# Nanobody design against a Tenacibaculum DNA repair protein

The target is a DNA repair protein from Tenacibaculum, and the sequence used here may be a single domain of it.

Target sequence: MENNILKHKGYFGSIDIDFNENILFGKIIDIDDLVNYEAKTPSELKKVFLEAVEDYLDTCKEIGKIL

The binder is a 122-residue nanobody (VHH), numbered sequentially along the chain rather than by an antibody scheme.

Starting design: QVQLQESGGGLVQAGGSLRLSCAKSGRDERIHRMGWFRQAPGKEREFVAAIRWVKGTTNYADSVKGRFTILRDKGMNTAYLQMNSLEPEDTAVYYCAARTFVGPDPTKFDFWGQGTQVTVSS

Co-folded model of the target and the binder:
């Protein structure tokens, strides 16, 4: 079984499939917050993962959370 | 679990204004988008407005553009819908909605409030 993992700025994201809804989804791995993403295609999933990481970083900076 | 509470609905004369509020409480899941939908008697629920929580980007239904403004206060975990130049056709139950997944569809939401009635008299 091959590892399917997303990576951006040192963060990793899981890749899962919802066969009933025909969507891809995942979460940012190894952080103490819950940050989920989803999309209908692999290329869109990469885009929303990148957006999720950037949103998380911006929020952490805004509230002073140590990364 | 995410919980949403609307307030600010009521009766207003045509041409008037109302401001709806929606406070998010419950679990500490991060919000990606909040939005507003409405449902008039005998009609299907329709999208009104949405705001991207972190970036503040907005989307509006064509029927409300220029009259309604969606706003958010991240510190208070609250979204607002400022409704100006109200028309009788705006009469509906307005529902707050939230989405915690980051995704491309600005009209997809999973958590809903109980709704607040807005009635615009002619």
């Amino acid at each position: 079984m091959e590892n399917n993992i997303l990576k951006h700025k040192g963060y990793f994201g899981s890749i899962d499939i919802d066969f009933n809804e025909n969507i891809l989804f995942g979460k940012i791995i190894d952080i103490d917050d819950l940050v989920n993403y989803e999309a209908k295609t692999p290329s869109e999933l990469k885009k929303v993962f990148l957006e999720a990481v950037e949103d998380y970083l911006d929020t952490c900076k805004e509230i002073g959370k140590i990364l | 679990q995410v919980q949403l509470q609307e307030s600010g609905g009521g009766l207003v004369q045509a041409g008037g204004s109302l401001r709806l509020s929606c406070a998010k409480s419950g679990r500490d899941e991060r919000i990606h988008r909040m939005g507003w939908f409405r449902q008039a008697p005998g009609k299907e629920r329709e999208f009104v407005a949405a705001i991207r929580w972190v970036k503040g980007t907005t989307n509006y239904a064509d029927s409300v553009k220029g009259r309604f403004t969606i706003l958010r206060d991240k510190g208070m975990n609250t979204a607002y819908l400022q409704m100006n130049s109200l028309e009788p056709e705006d009469t509906a139950v307005y529902y707050c909605a939230a989405r915690t997944f980051v995704g491309p569809d600005p009209t997809k939401f999973d958590f809903w409030g109980q709704g607040t009635q807005v009635t615009v008299s002619s």

The site on the target combines a strand (Asn36, Tyr37 and Glu38), the loop before it, and a helix face running from Glu44 to Glu62. It is largely acidic, with nonpolar surface at Tyr37, Val48 and Ala52. In the starting design, the binder's CDR3 lies along the strand, CDR2 faces the helix, and CDR1 reaches toward the loop and helix.

All structures and binding effects described here are computed, not measured. Each variant is built on the best design so far, called the template, and is compared with it.

## The target's strand and the neighboring helix

The first variant carries F101T in CDR3. The binder's Phe101 lies against target Asn36, Tyr37 and Glu38. The variant scores above the starting design and becomes the template. Thr101 touches the same residues, so the aromatic ring is not needed to reach them. The next binder residue, Val102, pairs its backbone with the target strand, and a compact, β-branched side chain at 101 may suit that extended conformation.

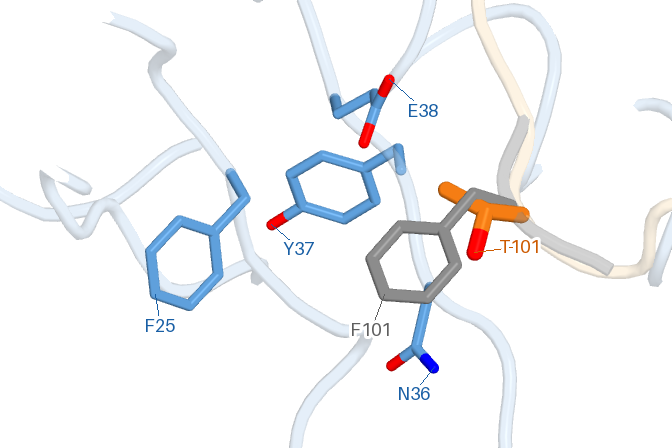
F101T beside target Asn36, Tyr37 and Glu38, with the old side chain in gray, the new one in orange and target residues in blue. Here and below, any dashes link polar atoms that lie close in one sampled model; a bond that most other predictions lack is treated as absent in the text.

Next, H32Y in CDR1 is combined with G103S in CDR3. His32 only grazes target Glu51 and Asp55, and Gly103 is just as lightly in contact with Glu38 and Val48. This variant is expected to be a stronger binder, and both substitutions enter the template. Tyr32 rests properly against Glu51 and Asp55, while Ser103 remains at the fringe. Binder Pro104 gains contact with target Val48, Val54 leaves target Asp55, and Arg30 is no longer near the like charge of target Lys65. The larger ring at 32 plausibly covers the helix better, although its share of the gain cannot be separated from the serine's.

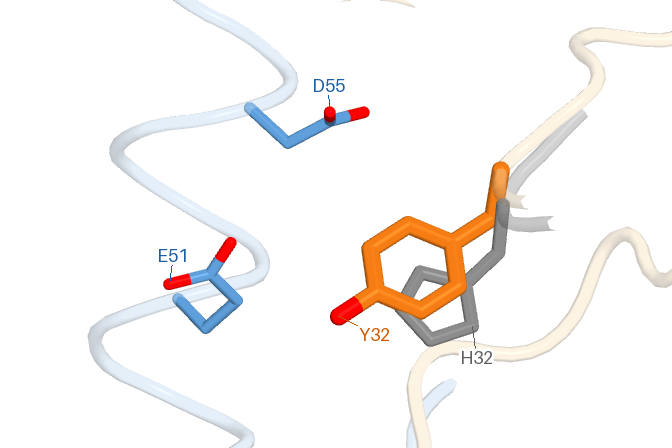
H32Y with target Glu51 and Asp55.

R30Q and P104K are introduced together. In this template, Arg30 of CDR1 forms a salt bridge with target Asp55 and lies against Val35 and Thr59, while Pro104 sits on Val48. The result is inferior by the score. Gln30 touches Thr59 and hydrogen-bonds to it, but cannot replace the salt bridge, and Lys104 stays on Val48 without finding an acidic partner. Tyr32 also loses Asp55. Binder residues 29, 54 and 103 pick up contacts, which apparently do not compensate. Losing the arginine's charge and reach is one possible cause.

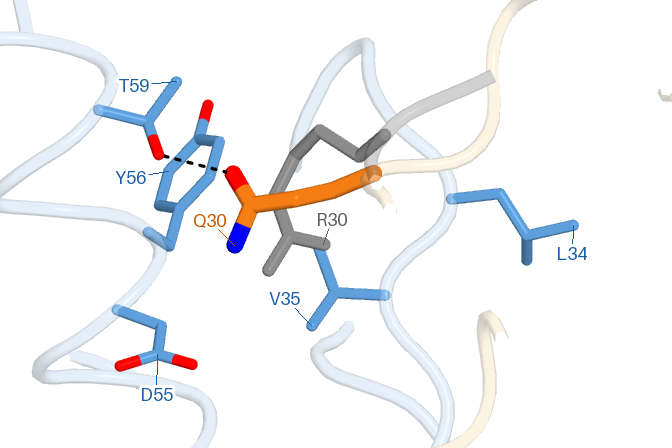
R30Q among target Leu34, Val35, Asp55, Tyr56 and Thr59.

E29H changes a CDR1 glutamate that has no lasting contact with the target. The score is about level, and the template is kept. His29 makes no stable contact either. Removing a negative charge might seem useful against an acidic site, but this position appears too uninvolved for it to matter.

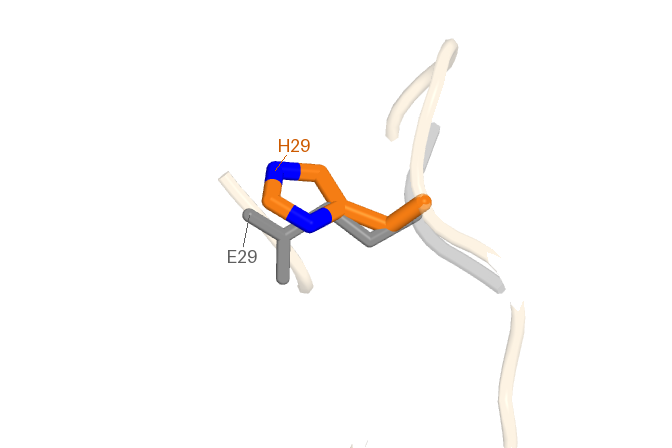
E29H, with no target residue close enough to be drawn.

T101V revisits the threonine lying along target Asn36, Tyr37 and Glu38. The variant scores about the same as the template, so Thr101 stays. Val101 keeps those contacts, and binder Val54 returns to target Asp55. Valine has nearly the shape of threonine but no hydroxyl, which suggests that size and branching matter more here than hydrogen bonding by the side chain.

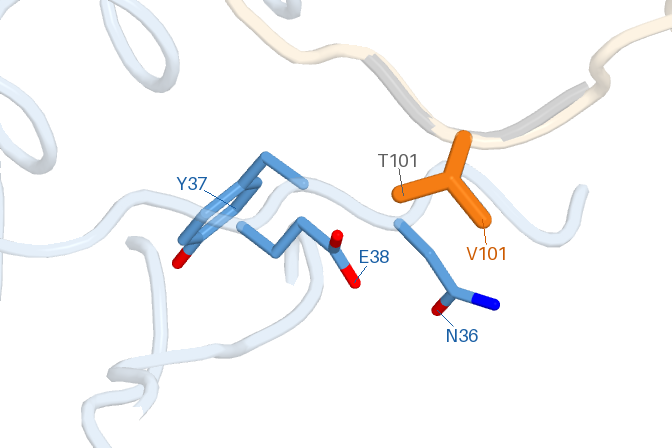
T101V against target Asn36, Tyr37 and Glu38.

Y32L with T101Q alters both the ring on target Glu51 and Asp55 and the threonine on the strand. This pair scores far below the template. The model cannot place the binder reliably, so there are no new contacts to interpret. Leucine lacks tyrosine's flat ring and hydroxyl, and glutamine is longer and more flexible than threonine. Either change could be responsible.

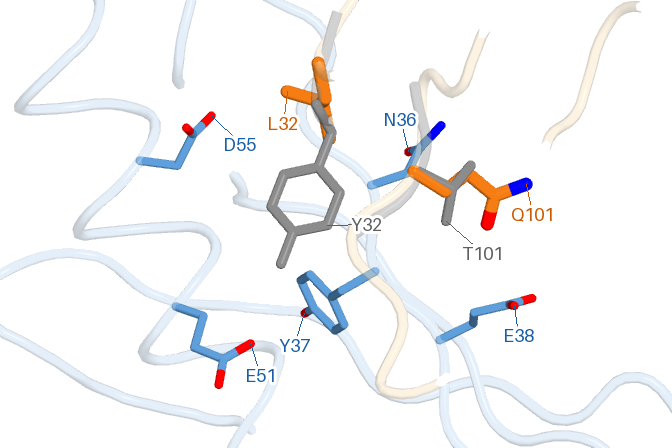
T101Q and Y32L with target Asn36, Tyr37, Glu38, Glu51 and Asp55.

## CDR3 around Glu38 and CDR1 on the helix

S103L and K108R both fall in CDR3. Ser103 brushes target Glu38 and Val48, and Lys108 forms a salt bridge with Glu38, as does binder Arg99. A weaker binder is expected, and neither substitution is kept. Arg108 preserves its bridge and Leu103 presses against Glu38, but Arg99 loses its bridge and Thr101 no longer touches that glutamate. Farther away, framework Lys74 gains packing against target Glu62. The two bulkier side chains may crowd Glu38 and displace its existing partners.

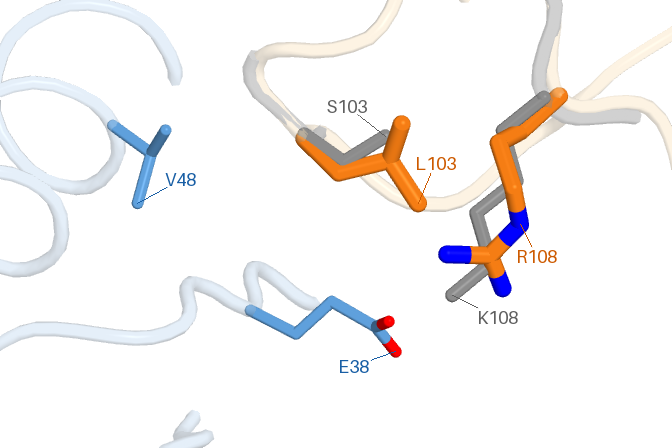
S103L and K108R near target Glu38 and Val48.

Another variant pairs Y32T with K108P, replacing the tyrosine on target Glu51 and Asp55 and the lysine bridged to Glu38. It is far inferior by the score, and its binding geometry is too uncertain to describe. Threonine has much less reach than tyrosine, while proline removes a positive charge and restricts the CDR3 backbone. Two separate parts of the interface may therefore suffer at once.

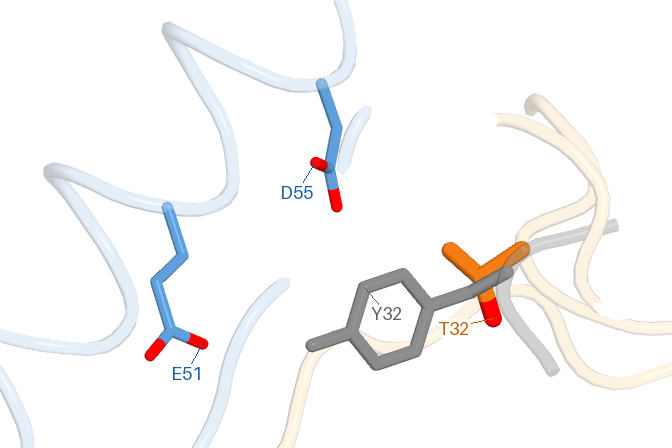
Y32T beside target Glu51 and Asp55.

R30I is tested with S103P. Arg30 contacts target Val35 and Thr59 and pairs with Asp55, whereas Ser103 has only slight contact with Glu38 and Val48. The score falls far below the template's, and no dependable arrangement of the complex emerges. Isoleucine cannot form the salt bridge, and a proline directly after Val102 could distort the backbone that pairs with the target strand. The variant does not distinguish these explanations.

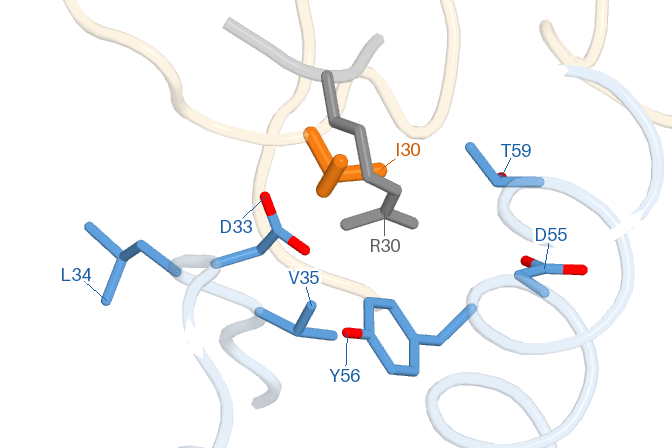
R30I with target Asp33, Leu34, Val35, Asp55, Tyr56 and Thr59.

## The helix face and the flanking loop positions

R52K in CDR2 comes with P104S in CDR3. Arg52 forms salt bridges with target Glu51 and Asp55, and Pro104 rests on Val48. The variant is superior by the score and becomes the template. Lys52 bridges only to Glu51, and Ser104 just skims Glu44 and Val48. Binder Val54 regains Asp55 as Tyr32 loses it. These contacts do not readily explain the gain. Replacing proline may let CDR3 settle more comfortably, or lysine may fit better beside Glu51, but neither is tested alone.

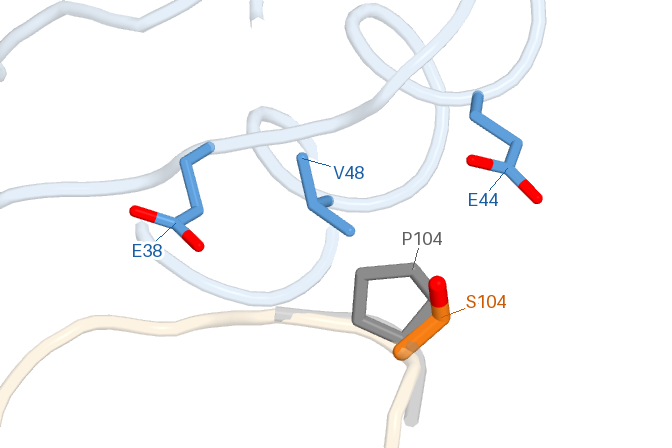
P104S near target Glu38, Glu44 and Val48.

D28T and D110N remove aspartates from CDR1 and CDR3, neither of which holds a persistent contact with the target. The variant scores below the template. Thr28 and Asn110 also stay clear of the target, so the interface offers no explanation. One of the aspartates may help shape its own loop. Making the binder less negative does not automatically help against this acidic surface.

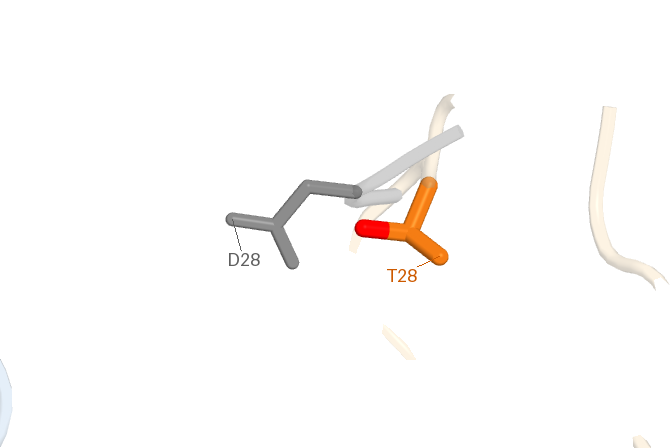
D28T, with no target residue within drawing range.

R30K and V102L each preserve the general chemistry of the side chain. Arg30 now lies against target Tyr56 and Thr59. Val102 makes backbone hydrogen bonds with Asn36 and Glu38, and its side chain sits among Tyr37, Val48, Glu51 and Ala52. The variant is expected to be a much weaker binder, and the model finds no trustworthy placement for it. Leucine may be too long for the space between strand and helix, though the loss of arginine's broad, flat end group could also contribute.

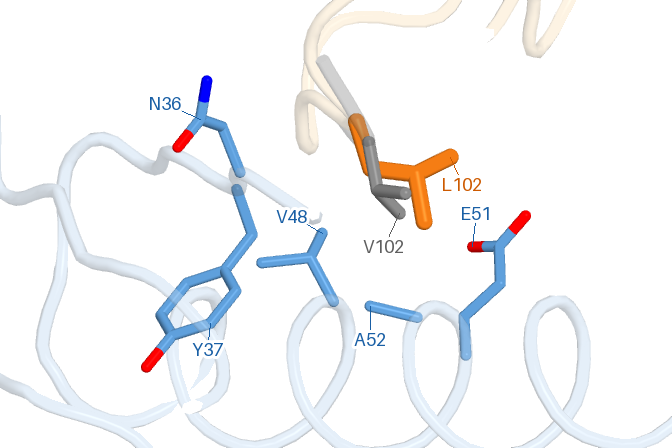
V102L among target Asn36, Tyr37, Val48, Glu51 and Ala52.

Y32H restores the starting histidine, this time alongside V54L in CDR2. Tyr32 lies against target Glu51 and hydrogen-bonds to it, and Val54 touches Asp55. The pair scores far below the template. His32 still touches Glu51 but directs its hydrogen bond to Asp55, while Leu54 remains on Asp55. Such modest contact changes hardly account for so large a drop. The result fits a preference for tyrosine at 32, but the larger leucine may also sit poorly on the helix.

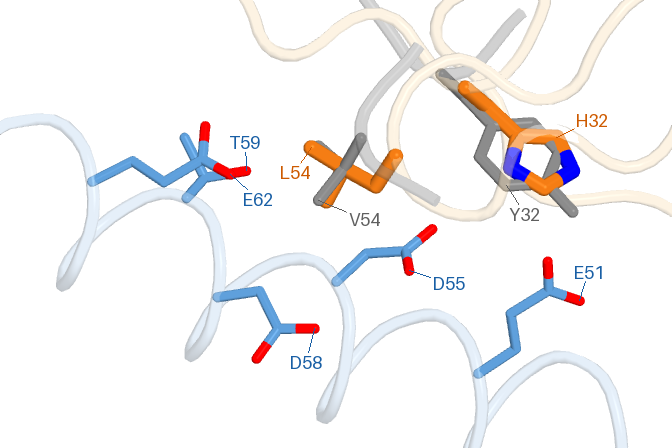
V54L and Y32H along target Glu51, Asp55, Asp58, Thr59 and Glu62.

E29H is tried on the current template together with F109M in CDR3. Neither Glu29 nor Phe109 engages the target consistently. The score is essentially unchanged, and the substitutions are not adopted. His29 and Met109 likewise have no regular partners on the target, which probably explains the tolerance.

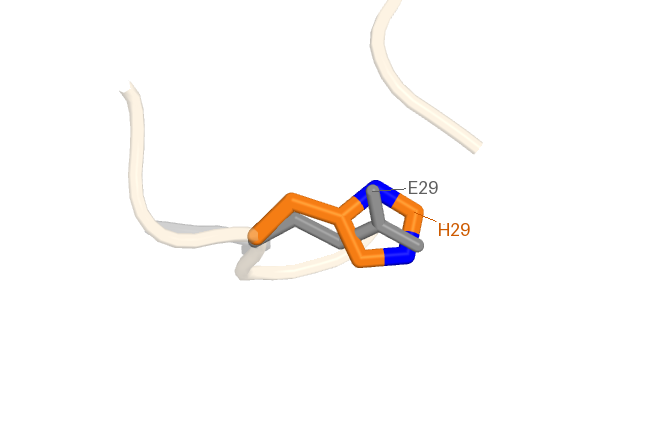
E29H, shown without target residues because none is near enough.

## The strand pairing and its surroundings

V102L appears again, now with K108H. Val102 occupies the space between the target's strand and helix, and Lys108 pairs with Glu38. By the score this variant is far inferior, and its position on the target is unresolved. Histidine is shorter than lysine and mostly uncharged at neutral pH, making it a poor replacement in a salt bridge. Both variants containing Leu102 drop steeply, which points to a size limit there, although each has a second substitution.

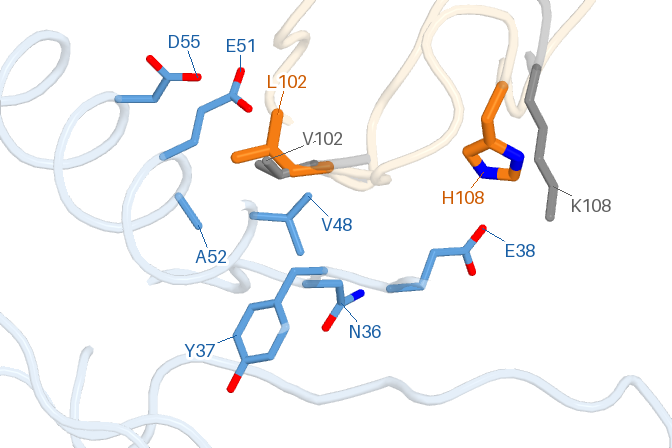
V102L and K108H with target Asn36, Tyr37, Glu38, Val48, Glu51, Ala52 and Asp55.

R99Y and V102S replace the arginine bridged to target Glu38 and the valine nestled against Tyr37, Val48, Glu51 and Ala52. The expected result is a much weaker binder. Tyr99 touches Glu38 and hydrogen-bonds to it. Ser102 retains the strand pairing and the contacts with Tyr37 and Ala52, and hydrogen-bonds to the backbone of Val48, but no longer packs against Val48 or Glu51. Binder Ser103 and Ser104 add hydrogen bonds to Glu38, while Tyr32 loses its packing against Glu51. The added hydrogen bonds apparently cannot make up for the lost charge pair and nonpolar packing.

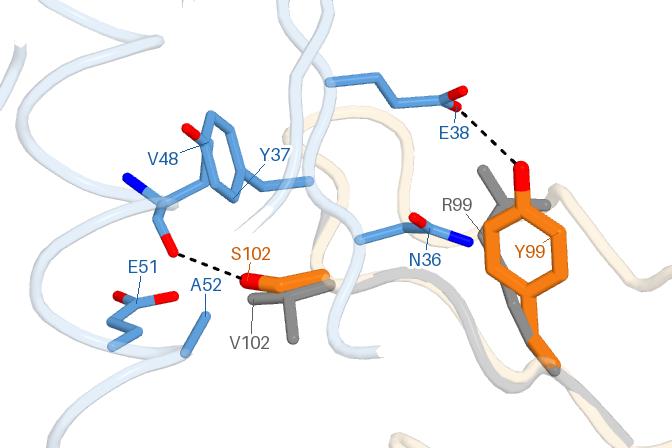
V102S and R99Y with target Asn36, Tyr37, Glu38, Val48, Glu51 and Ala52.

E29H is then made alone on the same template, where Glu29 still has no stable partner on the target. It scores neither appreciably above nor below the template and is not carried forward. His29 also stays out of the interface, in line with the other variants at this position.

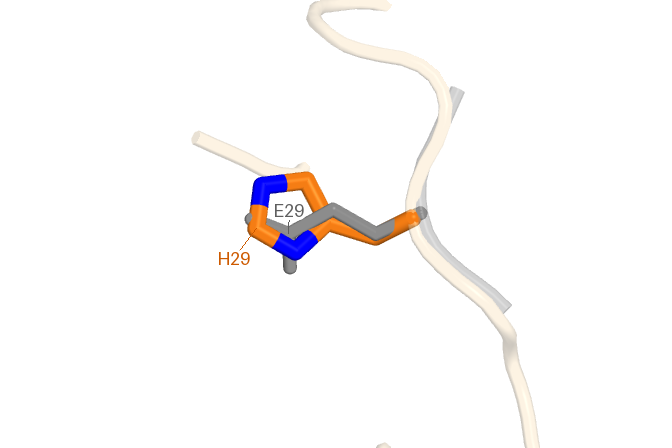
E29H in close-up, with no target residue near enough to appear.

## The resulting complex

The best design overall is the template containing H32Y, R52K, F101T, G103S and P104S. It scores far above the starting design, and its interface is predicted with confidence.

Final design: QVQLQESGGGLVQAGGSLRLSCAKSGRDERIYRMGWFRQAPGKEREFVAAIKWVKGTTNYADSVKGRFTILRDKGMNTAYLQMNSLEPEDTAVYYCAARTTVSSDPTKFDFWGQGTQVTVSS

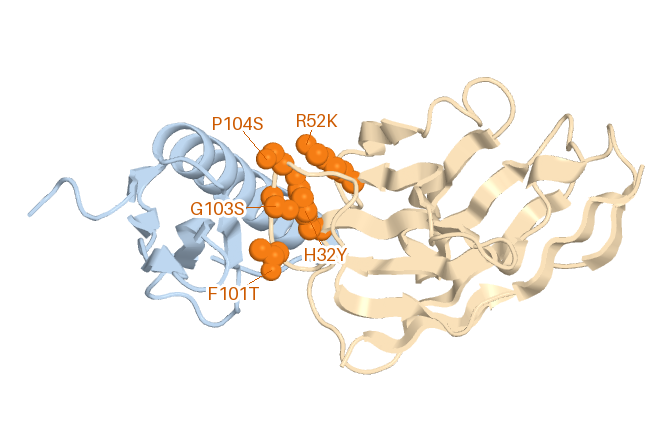
The whole final complex, with the target in pale blue, the binder in pale orange and side chains that differ from the start as orange spheres.

## What the target wants from a binder

The predictions favor a CDR3 that pairs its backbone with target Asn36 and Glu38 and places Val102 against Tyr37, Val48, Glu51 and Ala52. Variants with a longer or a polar residue at 102 fare much worse, always in combination with another substitution. The clearest single-position evidence is at binder position 101, where threonine scores above phenylalanine and valine does about as well as threonine.

Around this core, the favored design meets the target's acids with positive side chains: Arg99 and Lys108 at Glu38, Lys52 at Glu51, and Lys74 at Glu62, though position 74 is never varied. Along the helix, it places Tyr32 on Glu51, Val54 on Asp55, and Arg30 on Tyr56 and Thr59. Small serines at 103 and 104 suit the edge of the interface, and binder positions 29 and 109 tolerate the changes tried.

The predictions argue against crowding Glu38, introducing proline at 103 or 108, replacing Arg30 or Tyr32, and trading charge pairs or nonpolar packing for extra hydrogen bonds. They also give no support to removing binder acids that lie outside the interface. Most of these cautions come from paired substitutions, so they apply more firmly to the combinations than to any one residue.